Side chains at the interface of a minibinder and a PilZ domain

The surface this binder covers is a patch of beta strands and adjoining loops on a PilZ domain-containing protein from Bacillaceae. The binder is a helical chain of 92 residues.

Target sequence: MADERRIEPFRYSFNEPLPGFYNKKLSPNISGPLQVKDISLNGLRFSCDENPDLSMKDEVLLSFIYHKETYSAEGRIIWISSDNRTMTCGVNVFMFPESLRNEIYRLGESLNKNKNFI

Starting binder sequence: GKLIEAFLKLSDADVVNLIWKIAEMVAAKLGNEEEAEKVLKNFKKKFFKAMEQDDREDFLEELKEAFLSYGDDEEEVEEELMKAIKEVLKAQ

Computed backbone of the complex, before any changes:
Amino acid sequence: MADERRIEPFRYSFNEPLPGFYNKKLSPNISGPLQVKDISLNGLRFSCDENPDLSMKDEVLLSFIYHKETYSAEGRIIWISSDNRTMTCGVNVFMFPESLRNEIYRLGESLNKNKNFI
Amino acid sequence: GKLIEAFLKLSDADVVNLIWKIAEMVAAKLGNEEEAEKVLKNFKKKFFKAMEQDDREDFLEELKEAFLSYGDDEEEVEEELMKAIKEVLKAQ
């Protein structure tokens, strides 16, 4: 198994989902608003209005705002759950920008410390 | 005015949904999906810039100017934008 200097990254759930937009990489006109629900170093989960043109294995470009900064991520949808005209998509992210990667890591350390004290 | 007060009360997620709603309204006026797509791309870019600079009033003014360029007078644009804001808030 992968034995990095760190074990598998945790998944941070945002108290307020992060607003942004998605589009399909190969069909950019297939796009819409999203909200990022949680994030890890390997992926993220977002919700959006139901879009039948989004499918498993689609490659997507994501843009979202966190702490007044815009971040972009590229990945592949690895699961979709639909409920009441809302889709929730899990994305395996190919690469995060280094600054976002560092922020995700910092969030994980902060969350673990809070759990250990309470 | 009433429009700017309502706009400044919107959350960031509400503003994102408003941009999408405005893009739909512009597409209906133009009857040209390709031009509407360009407008949406421009609004997205300006939204992200406004959020990074904490200047949502400038963004509202750009929305109004873009909407005016599609032929309605200022009063009609403000009524359409207020309607769109109310629809976004109702969808929550």
């Amino acid at each position: 198994m992968a034995d990095e200097r760190r074990i598998e990254p945790f998944r941070y759930s945002f108290n307020e989902p992060l607003p942004g937009f998605y589009n399909k990489k190969l069909s950019p006109n297939i796009s819409g608003p999203l909200q990022v629900k949680d994030i890890s170093l390997n992926g993220l989960r977002f919700s959006c209005d139901e879009n039948p043109d989004l499918s498993m294995k689609d490659e997507v470009l994501l843009s979202f705002i966190y702490h007044k900064e815009t971040y972009s991520a590229e990945g592949r949808i690895i699961w979709i759950s639909s409920d009441n005209r809302t889709m929730t998509c899990g994305v395996n992210v190919f690469m995060f920008p280094e600054s976002l990667r560092n922020e995700i890591y910092r969030l994980g350390e902060s969350l673990n410390k809070n759990k250990n004290f309470i | 005015g009433k429009l700017i007060e309502a706009f400044l009360k919107l959350s960031d997620a509400d503003v994102v949904n408003l941009i999408w709603k405005i893009a739909e309204m512009v597409a209906a006026k133009l009857g040209n999906e390709e031009e509407a797509e360009k407008v949406l791309k421009n609004f997205k870019k300006k939204f992200f810039k406004a959020m990074e600079q904490d200047d949502r009033e400038d963004f509202l003014e750009e929305l109004k100017e873009a909407f005016l360029s599609y032929g309605d007078d200022e009063e009609e644009v403000e009524e359409e934008l207020m309607k769109a804001i109310k629809e976004v808030l109702k969808a929550q």

At the start, binder helices 2 and 3 lie across target residues that include Phe21, Pro33, Ile65 and Thr70. All structures and binding outcomes here come from computation, and none has been measured. Each variant is made from, and compared with, the parent sequence, meaning the best design up to that point. Replacements are always in the binder.

1. Q: What does K44Q, in helix 3, do to the starting design? A: It is predicted to destabilize the complex. Binder Lys44 rests against target Phe21, whereas the glutamine variant has no reliably modelled binding position. The long hydrocarbon stem of lysine may be useful in this setting, but the contacts do not establish a cause. Lys44 stays.

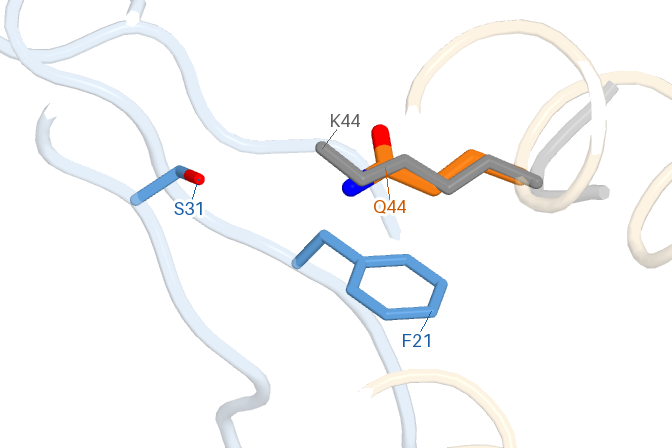
K44Q beside target Phe21 and Ser31, with the old side chain in gray, the new one in orange and target residues in blue. Each close-up shows one of several predicted models, with close polar atoms joined by dashes; the discussion ignores those that don't recur across predictions.

2. Q: How does W20H, in helix 2, fare? A: Computed binding goes down. The binder's Trp20 covers target Ser31, Gly32 and Pro33, and with histidine the binder cannot be placed with confidence. This design may depend on the broad indole ring to cover that stretch of strand. The parent sequence is unchanged.

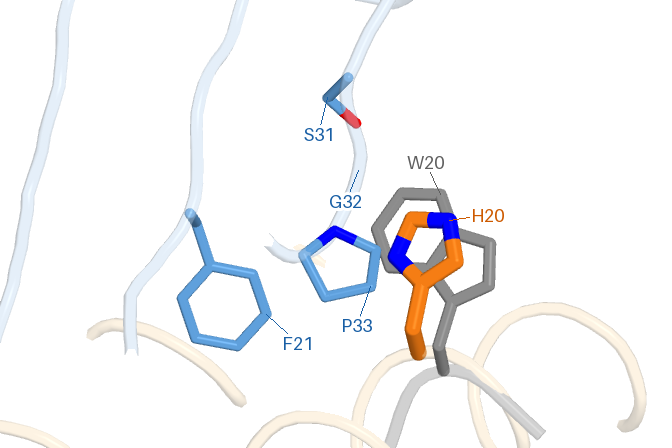
W20H with target Phe21, Ser31, Gly32 and Pro33.

3. Q: What happens with V16A, in helix 2? A: Predicted affinity increases. Binder Val16 touches target Phe21 and Pro33, while alanine keeps only Phe21. Elsewhere, binder Ala13 reaches target Gln35, Phe48 gains target Phe64, and Phe47 trades target Ile65 for Pro19. The smaller side chain probably lets the helices settle more comfortably against the strands. V16A is carried forward.

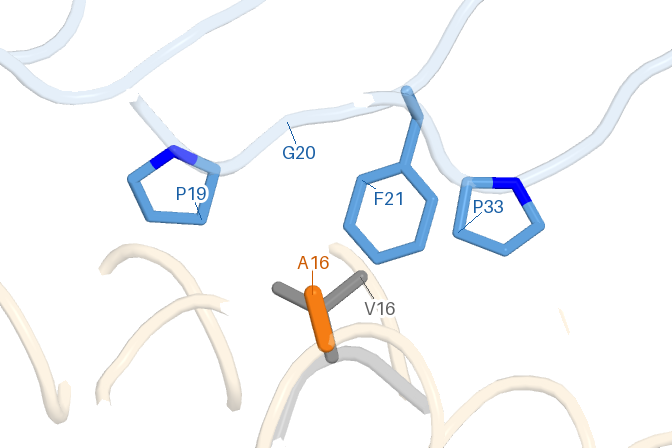
V16A with target Pro19, Gly20, Phe21 and Pro33.

4. Q: What comes of combining A16F and W20S in helix 2? A: Computed binding goes down sharply. In the parent sequence, Ala16 and Trp20 both meet target Phe21, and Trp20 also spans Ser31 to Pro33. The variant yields no dependable complex. Phenylalanine may crowd a tight spot and serine may leave the strand uncovered, but their effects cannot be separated. Neither is kept.

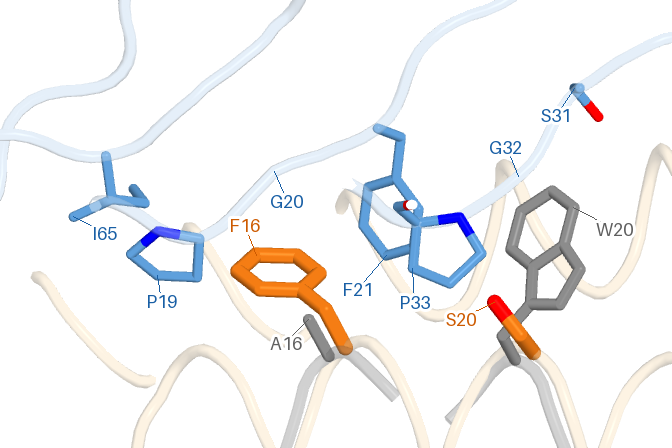
A16F and W20S laid onto the earlier design's pose, near target Phe21, Ser31, Gly32 and Pro33.

5. Q: And A13G in helix 2, together with F48M in helix 3? A: The pair is expected to reduce affinity greatly. Binder Ala13 contacts target Gln35, and Phe48 sits among target Phe21, Ser63, Phe64, Ile65 and Thr70. No convincing arrangement is found for the variant. Glycine tends to loosen a helix and methionine lacks a rigid, flat ring, so either could be responsible. Both are dropped.

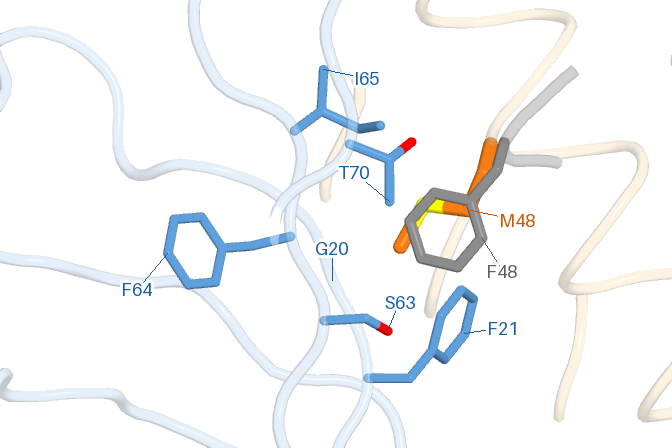
F48M among target Phe21, Ser63, Phe64, Ile65 and Thr70.

6. Q: What is the effect of F47L, in helix 3? A: It is predicted to destabilize the complex severely. Binder Phe47 lies against target Pro19 and Phe21, and with leucine the binder's placement becomes uncertain. Aromatic rings pair well with both proline and phenylalanine, which suggests that hydrophobicity alone is not enough here. Phe47 remains.

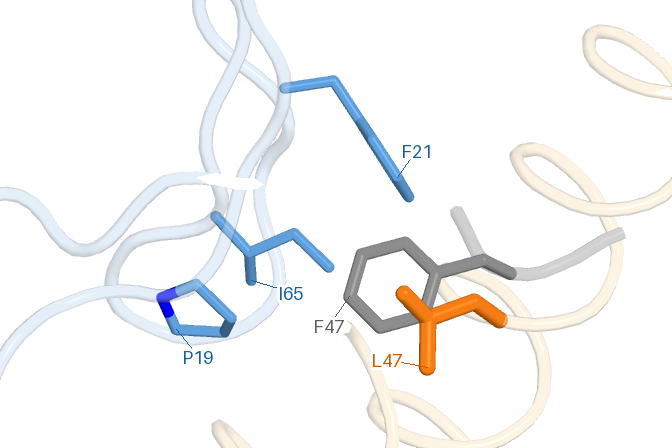
F47L with target Pro19, Phe21 and Ile65.

7. Q: How do N17K and W20H behave together in helix 2? A: They are expected to enhance affinity. Binder Asn17 only grazes target Pro33 and Gln35, whereas lysine lies firmly along Pro33. His20 retains the tryptophan's contacts and adds hydrogen bonds to target Ser31 and the Gly32 backbone. Binder Glu52 also gains a bond to the backbone of target Thr70. Since W20H alone does poorly in variant 2, histidine may need Ala16, Lys17 or both beside it. Both replacements join the parent sequence.

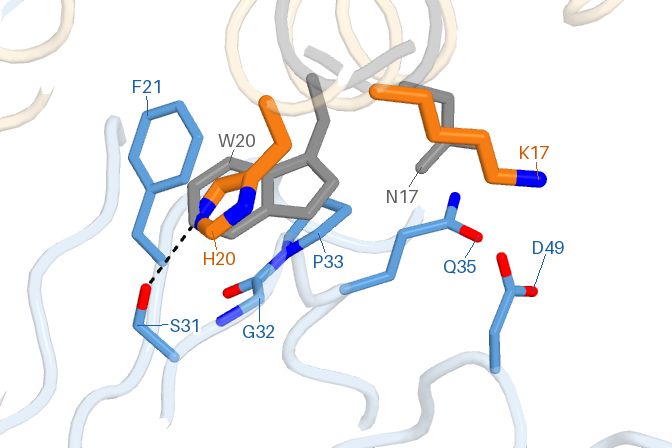
W20H and N17K with target Phe21, Ser31, Gly32, Pro33 and Gln35.

8. Q: What follows from K17W in helix 2 with F48L in helix 3? A: Predicted affinity decreases steeply. The parent sequence has Lys17 on target Pro33 and Phe48 against target Phe21, Ser63, Phe64 and Thr70, but the variant cannot be positioned reliably. Tryptophan may be too bulky, or leucine may fill its site less well, and this pairing cannot tell which. Neither goes forward.

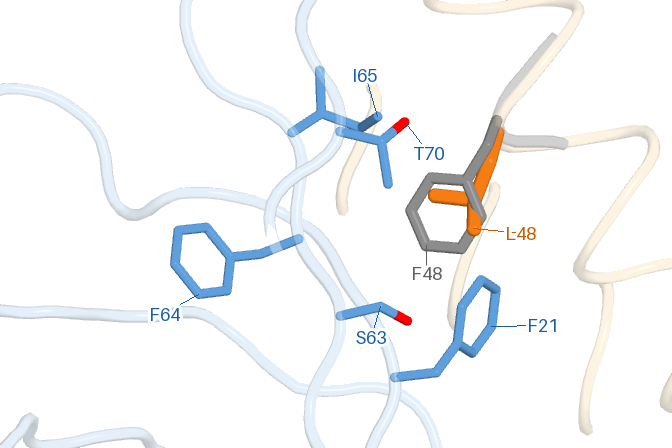
F48L with target Phe21, Ser63, Phe64, Ile65 and Thr70.

9. Q: What about F7Y in helix 1, along with I19A in helix 2? A: Computed binding goes up. Binder position 7 makes no lasting contact with the target as either residue. Ile19 presses on target Phe21, which alanine merely brushes. Binder His20 leaves Phe21 and gains a hydrogen bond to the target's Ser31 backbone, while Phe48 reaches target Gly20. Less bulk near Phe21 may allow a better fit, though an indirect contribution from Tyr7 is possible. Both are retained.

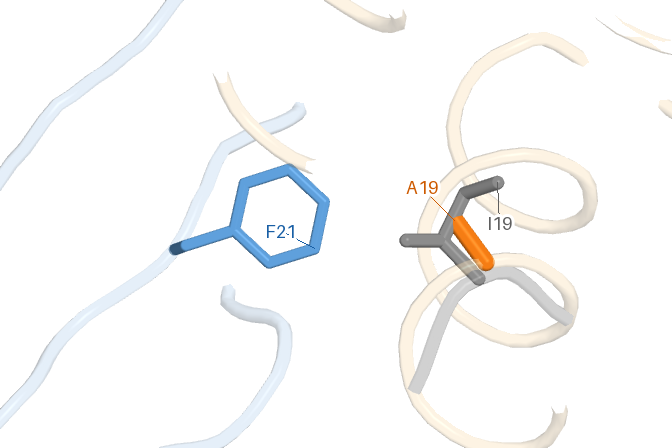
I19A beside target Phe21.

10. Q: What do E37Q and K44T do in helix 3? A: Together they are predicted to destabilize the complex strongly. Binder Glu37 touches Asn29 in a target loop, and glutamine loses that contact. Thr44 still meets target Phe21, but the binder sits differently on the target. The lost charge at 37 could matter, as could a short, branched threonine that suits helices poorly. The pair is discarded.

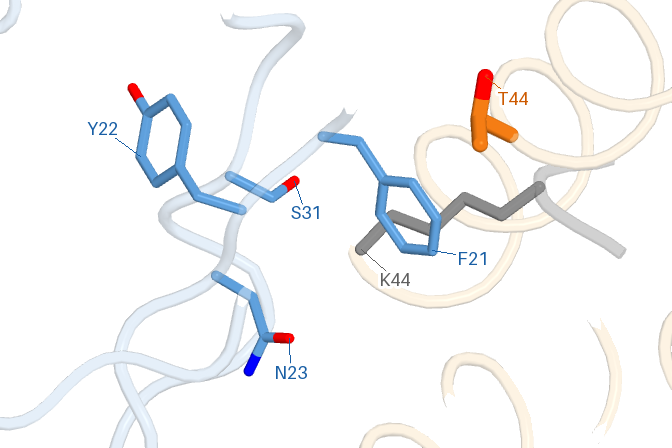
K44T with target Phe21, Tyr22, Asn23 and Ser31.

11. Q: What does K44Q do in the current parent sequence? A: It is predicted to stabilize the complex. Like lysine, Gln44 lies against target Phe21, and its amide adds a hydrogen bond to target Asn23. Binder Leu40 also comes to rest on target Asn29. The same replacement is unfavorable in variant 1, so the replacements adopted since then presumably position the glutamine where it can reach a partner. K44Q is carried forward.

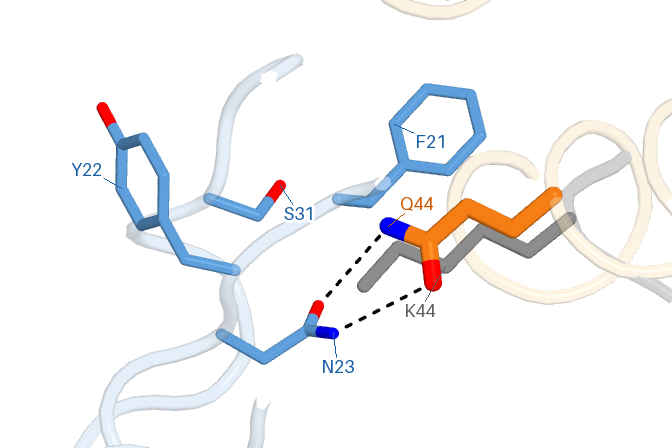
K44Q with target Phe21, Tyr22, Asn23 and Ser31.

12. Q: How does the helix 3 pair E33K and K41L compare? A: Predicted affinity is about the same. Binder Glu33 has no persistent target contact, and lysine there only skims target Asn29. At binder position 41, a faint touch on target Pro28 becomes one on Asn23. Both positions seem too peripheral to matter much. The parent sequence stands.

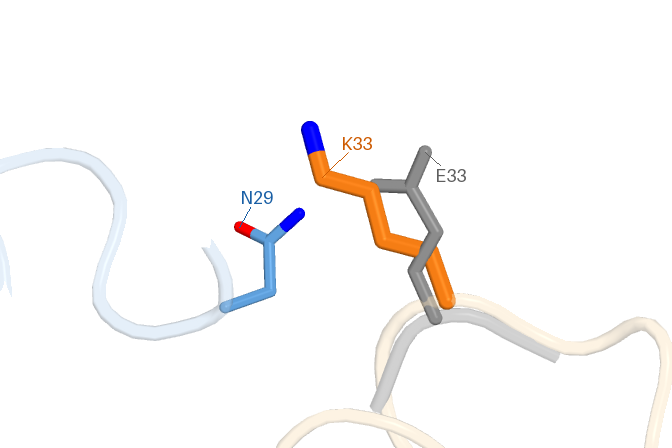
E33K near target Asn29.

13. Q: What if K41L is paired with L40I, also in helix 3? A: Computed binding hardly moves. Binder Leu40 rests on target Asn29, while isoleucine makes only glancing contact with Asn29 and Ser31. Leu41 again brushes target Asn23 in place of Pro28. This polar edge of the site appears indifferent to these aliphatic replacements. Neither is adopted.

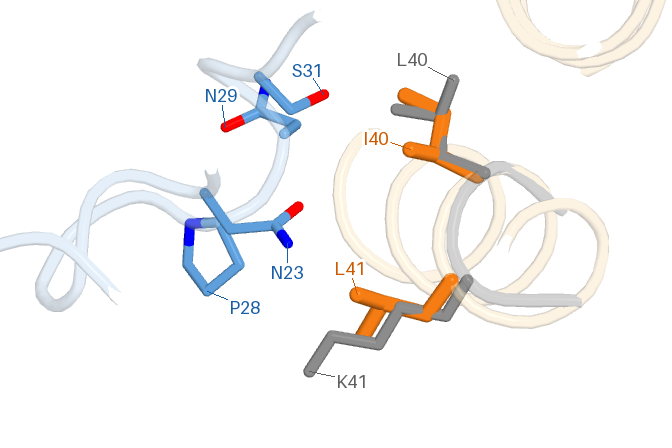
L40I and K41L with target Asn23, Pro28, Asn29 and Ser31.

14. Q: And L40I with F47W, in the same helix? A: No real change in affinity is expected. Binder Ile40 again loosens the contact with target Asn29. Trp47 keeps the phenylalanine's partners, target Pro19 and Phe21, and extends to Gly20 and Ile65. A gain might offset a loss, or both replacements might be neutral. The parent sequence is kept.

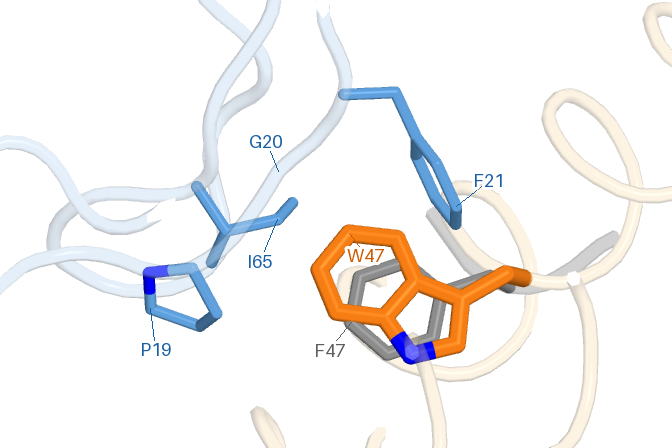
F47W with target Pro19, Gly20, Phe21 and Ile65.

15. Q: What does E87D, in helix 5, do? A: It leaves computed binding essentially level. Neither side chain at binder position 87 engages the target, and the negative charge is preserved, so little effect is unsurprising. Glu87 stays.

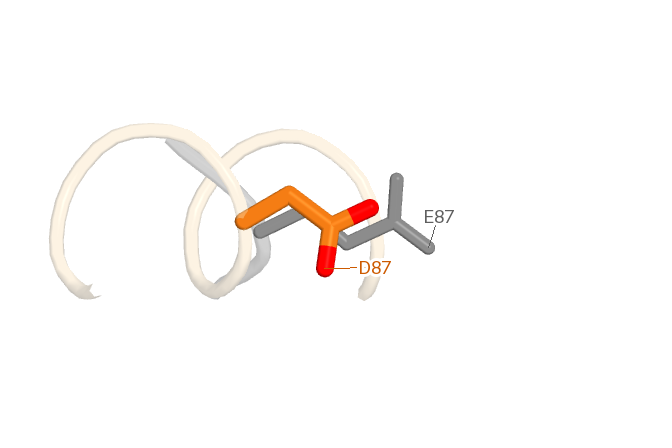
E87D, with no target residue close enough to be drawn.

16. Q: What results from F48L in helix 3 with E76L in helix 5? A: Predicted affinity is roughly unchanged. Binder Leu48 holds on to target Phe64, Ile65 and Thr70 but gives up Gly20, Phe21 and Ser63. Position 76 is off the interface before and after. Leucine is thus tolerated here, unlike in variant 8, which may reflect the absence of K17W, the newer parent sequence or help from E76L. Neither replacement is taken up.

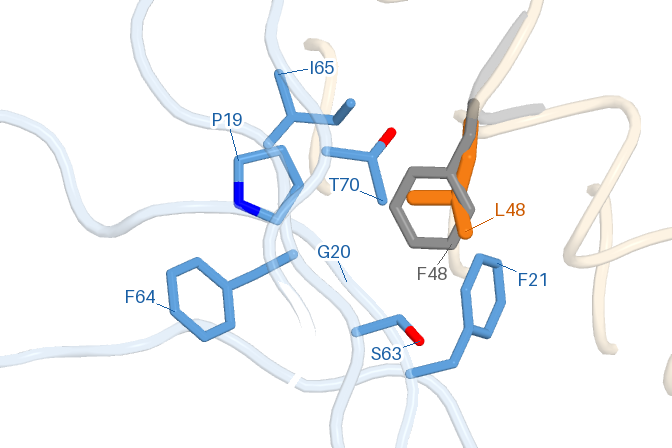
F48L with target Gly20, Phe21, Ser63, Phe64, Ile65 and Thr70.

17. Q: How does F47W fare by itself? A: The complex is predicted to be about as stable as before. Binder Trp47 adds target Gly20 and Ile65 to Pro19 and Phe21, without evident benefit. Set beside the result for leucine, this suggests that the position needs an aromatic ring and that phenylalanine is large enough. Phe47 is retained.

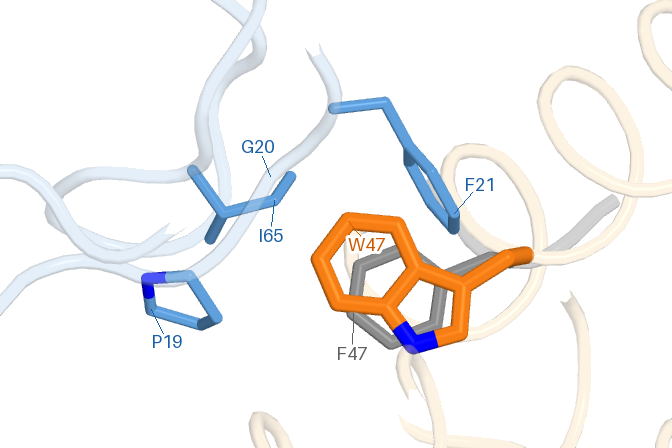
F47W against target Pro19, Gly20, Phe21 and Ile65.

18. Q: What is the effect of F48I, in helix 3? A: Computed binding goes down by a large margin. Binder Phe48 touches target Gly20, Phe21, Ser63, Phe64, Ile65 and Thr70, and isoleucine keeps only Thr70. Farther away, binder His20 loses its packing against target Ser31, Leu40 leaves target Asn29, and Gln44 loses its hydrogen bond to target Asn23. Because leucine can be tolerated, isoleucine's branching close to the backbone is a likely cause. Phe48 stays.

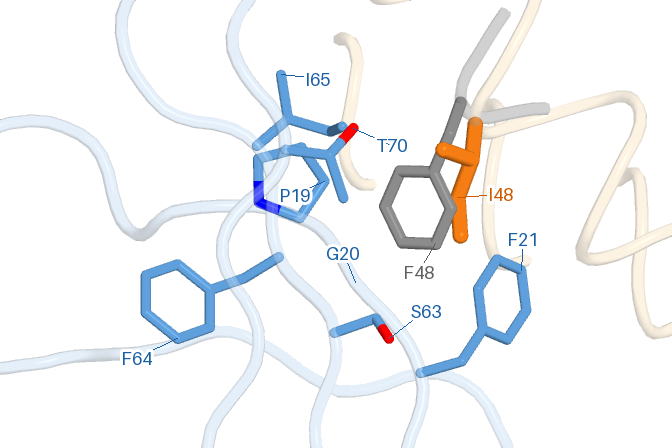
F48I with target Gly20, Phe21, Ser63, Phe64, Ile65 and Thr70.

The best design overall is variant 11, which carries F7Y, V16A, N17K, I19A, W20H and K44Q. Its interface is modelled with confidence, and its predicted binding is far better than that of the starting design.

Final binder sequence: GKLIEAYLKLSDADVAKLAHKIAEMVAAKLGNEEEAEKVLKNFQKKFFKAMEQDDREDFLEELKEAFLSYGDDEEEVEEELMKAIKEVLKAQ

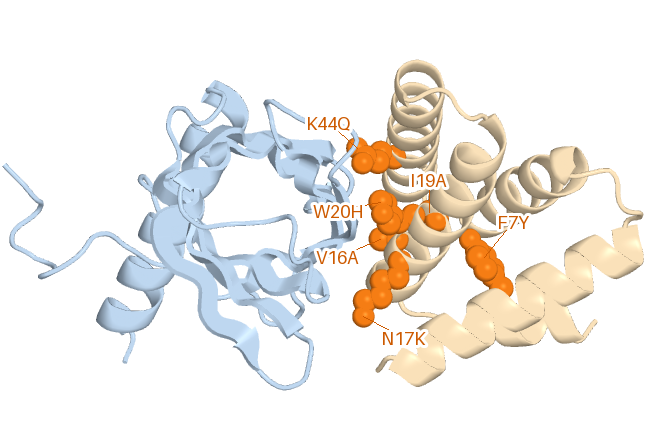
The whole final complex, with the target in pale blue, the binder in pale orange and side chains that differ from the start as orange spheres.

For this target, the predictions favor a binder built around the target's Phe21. Binder position 47 needs an aromatic ring against target Pro19 and Phe21, and position 48 is best left as phenylalanine, reaching from Phe21 to the strand bearing Ser63 to Ile65. On helix 2, small residues are favored near Phe21: alanine at 16, and at 19 as tested alongside Tyr7.

Around that center, the predictions favor polar partners. Binder His20 bonds to the target's Ser31 backbone, with Lys17 beside it on target Pro33. Gln44 bonds to target Asn23, and Glu52 to target Thr70. His20 and Gln44 are both unfavorable alone in the starting design, so their value depends on the surrounding sequence.

The clearest things to avoid are leucine at 47 and isoleucine at 48. The pairs A16F with W20S, A13G with F48M, K17W with F48L, and E37Q with K44T are also strongly disfavored. A larger ring at 47, and the replacements tried at 33, 40, 41, 76 and 87, bring no predicted gain.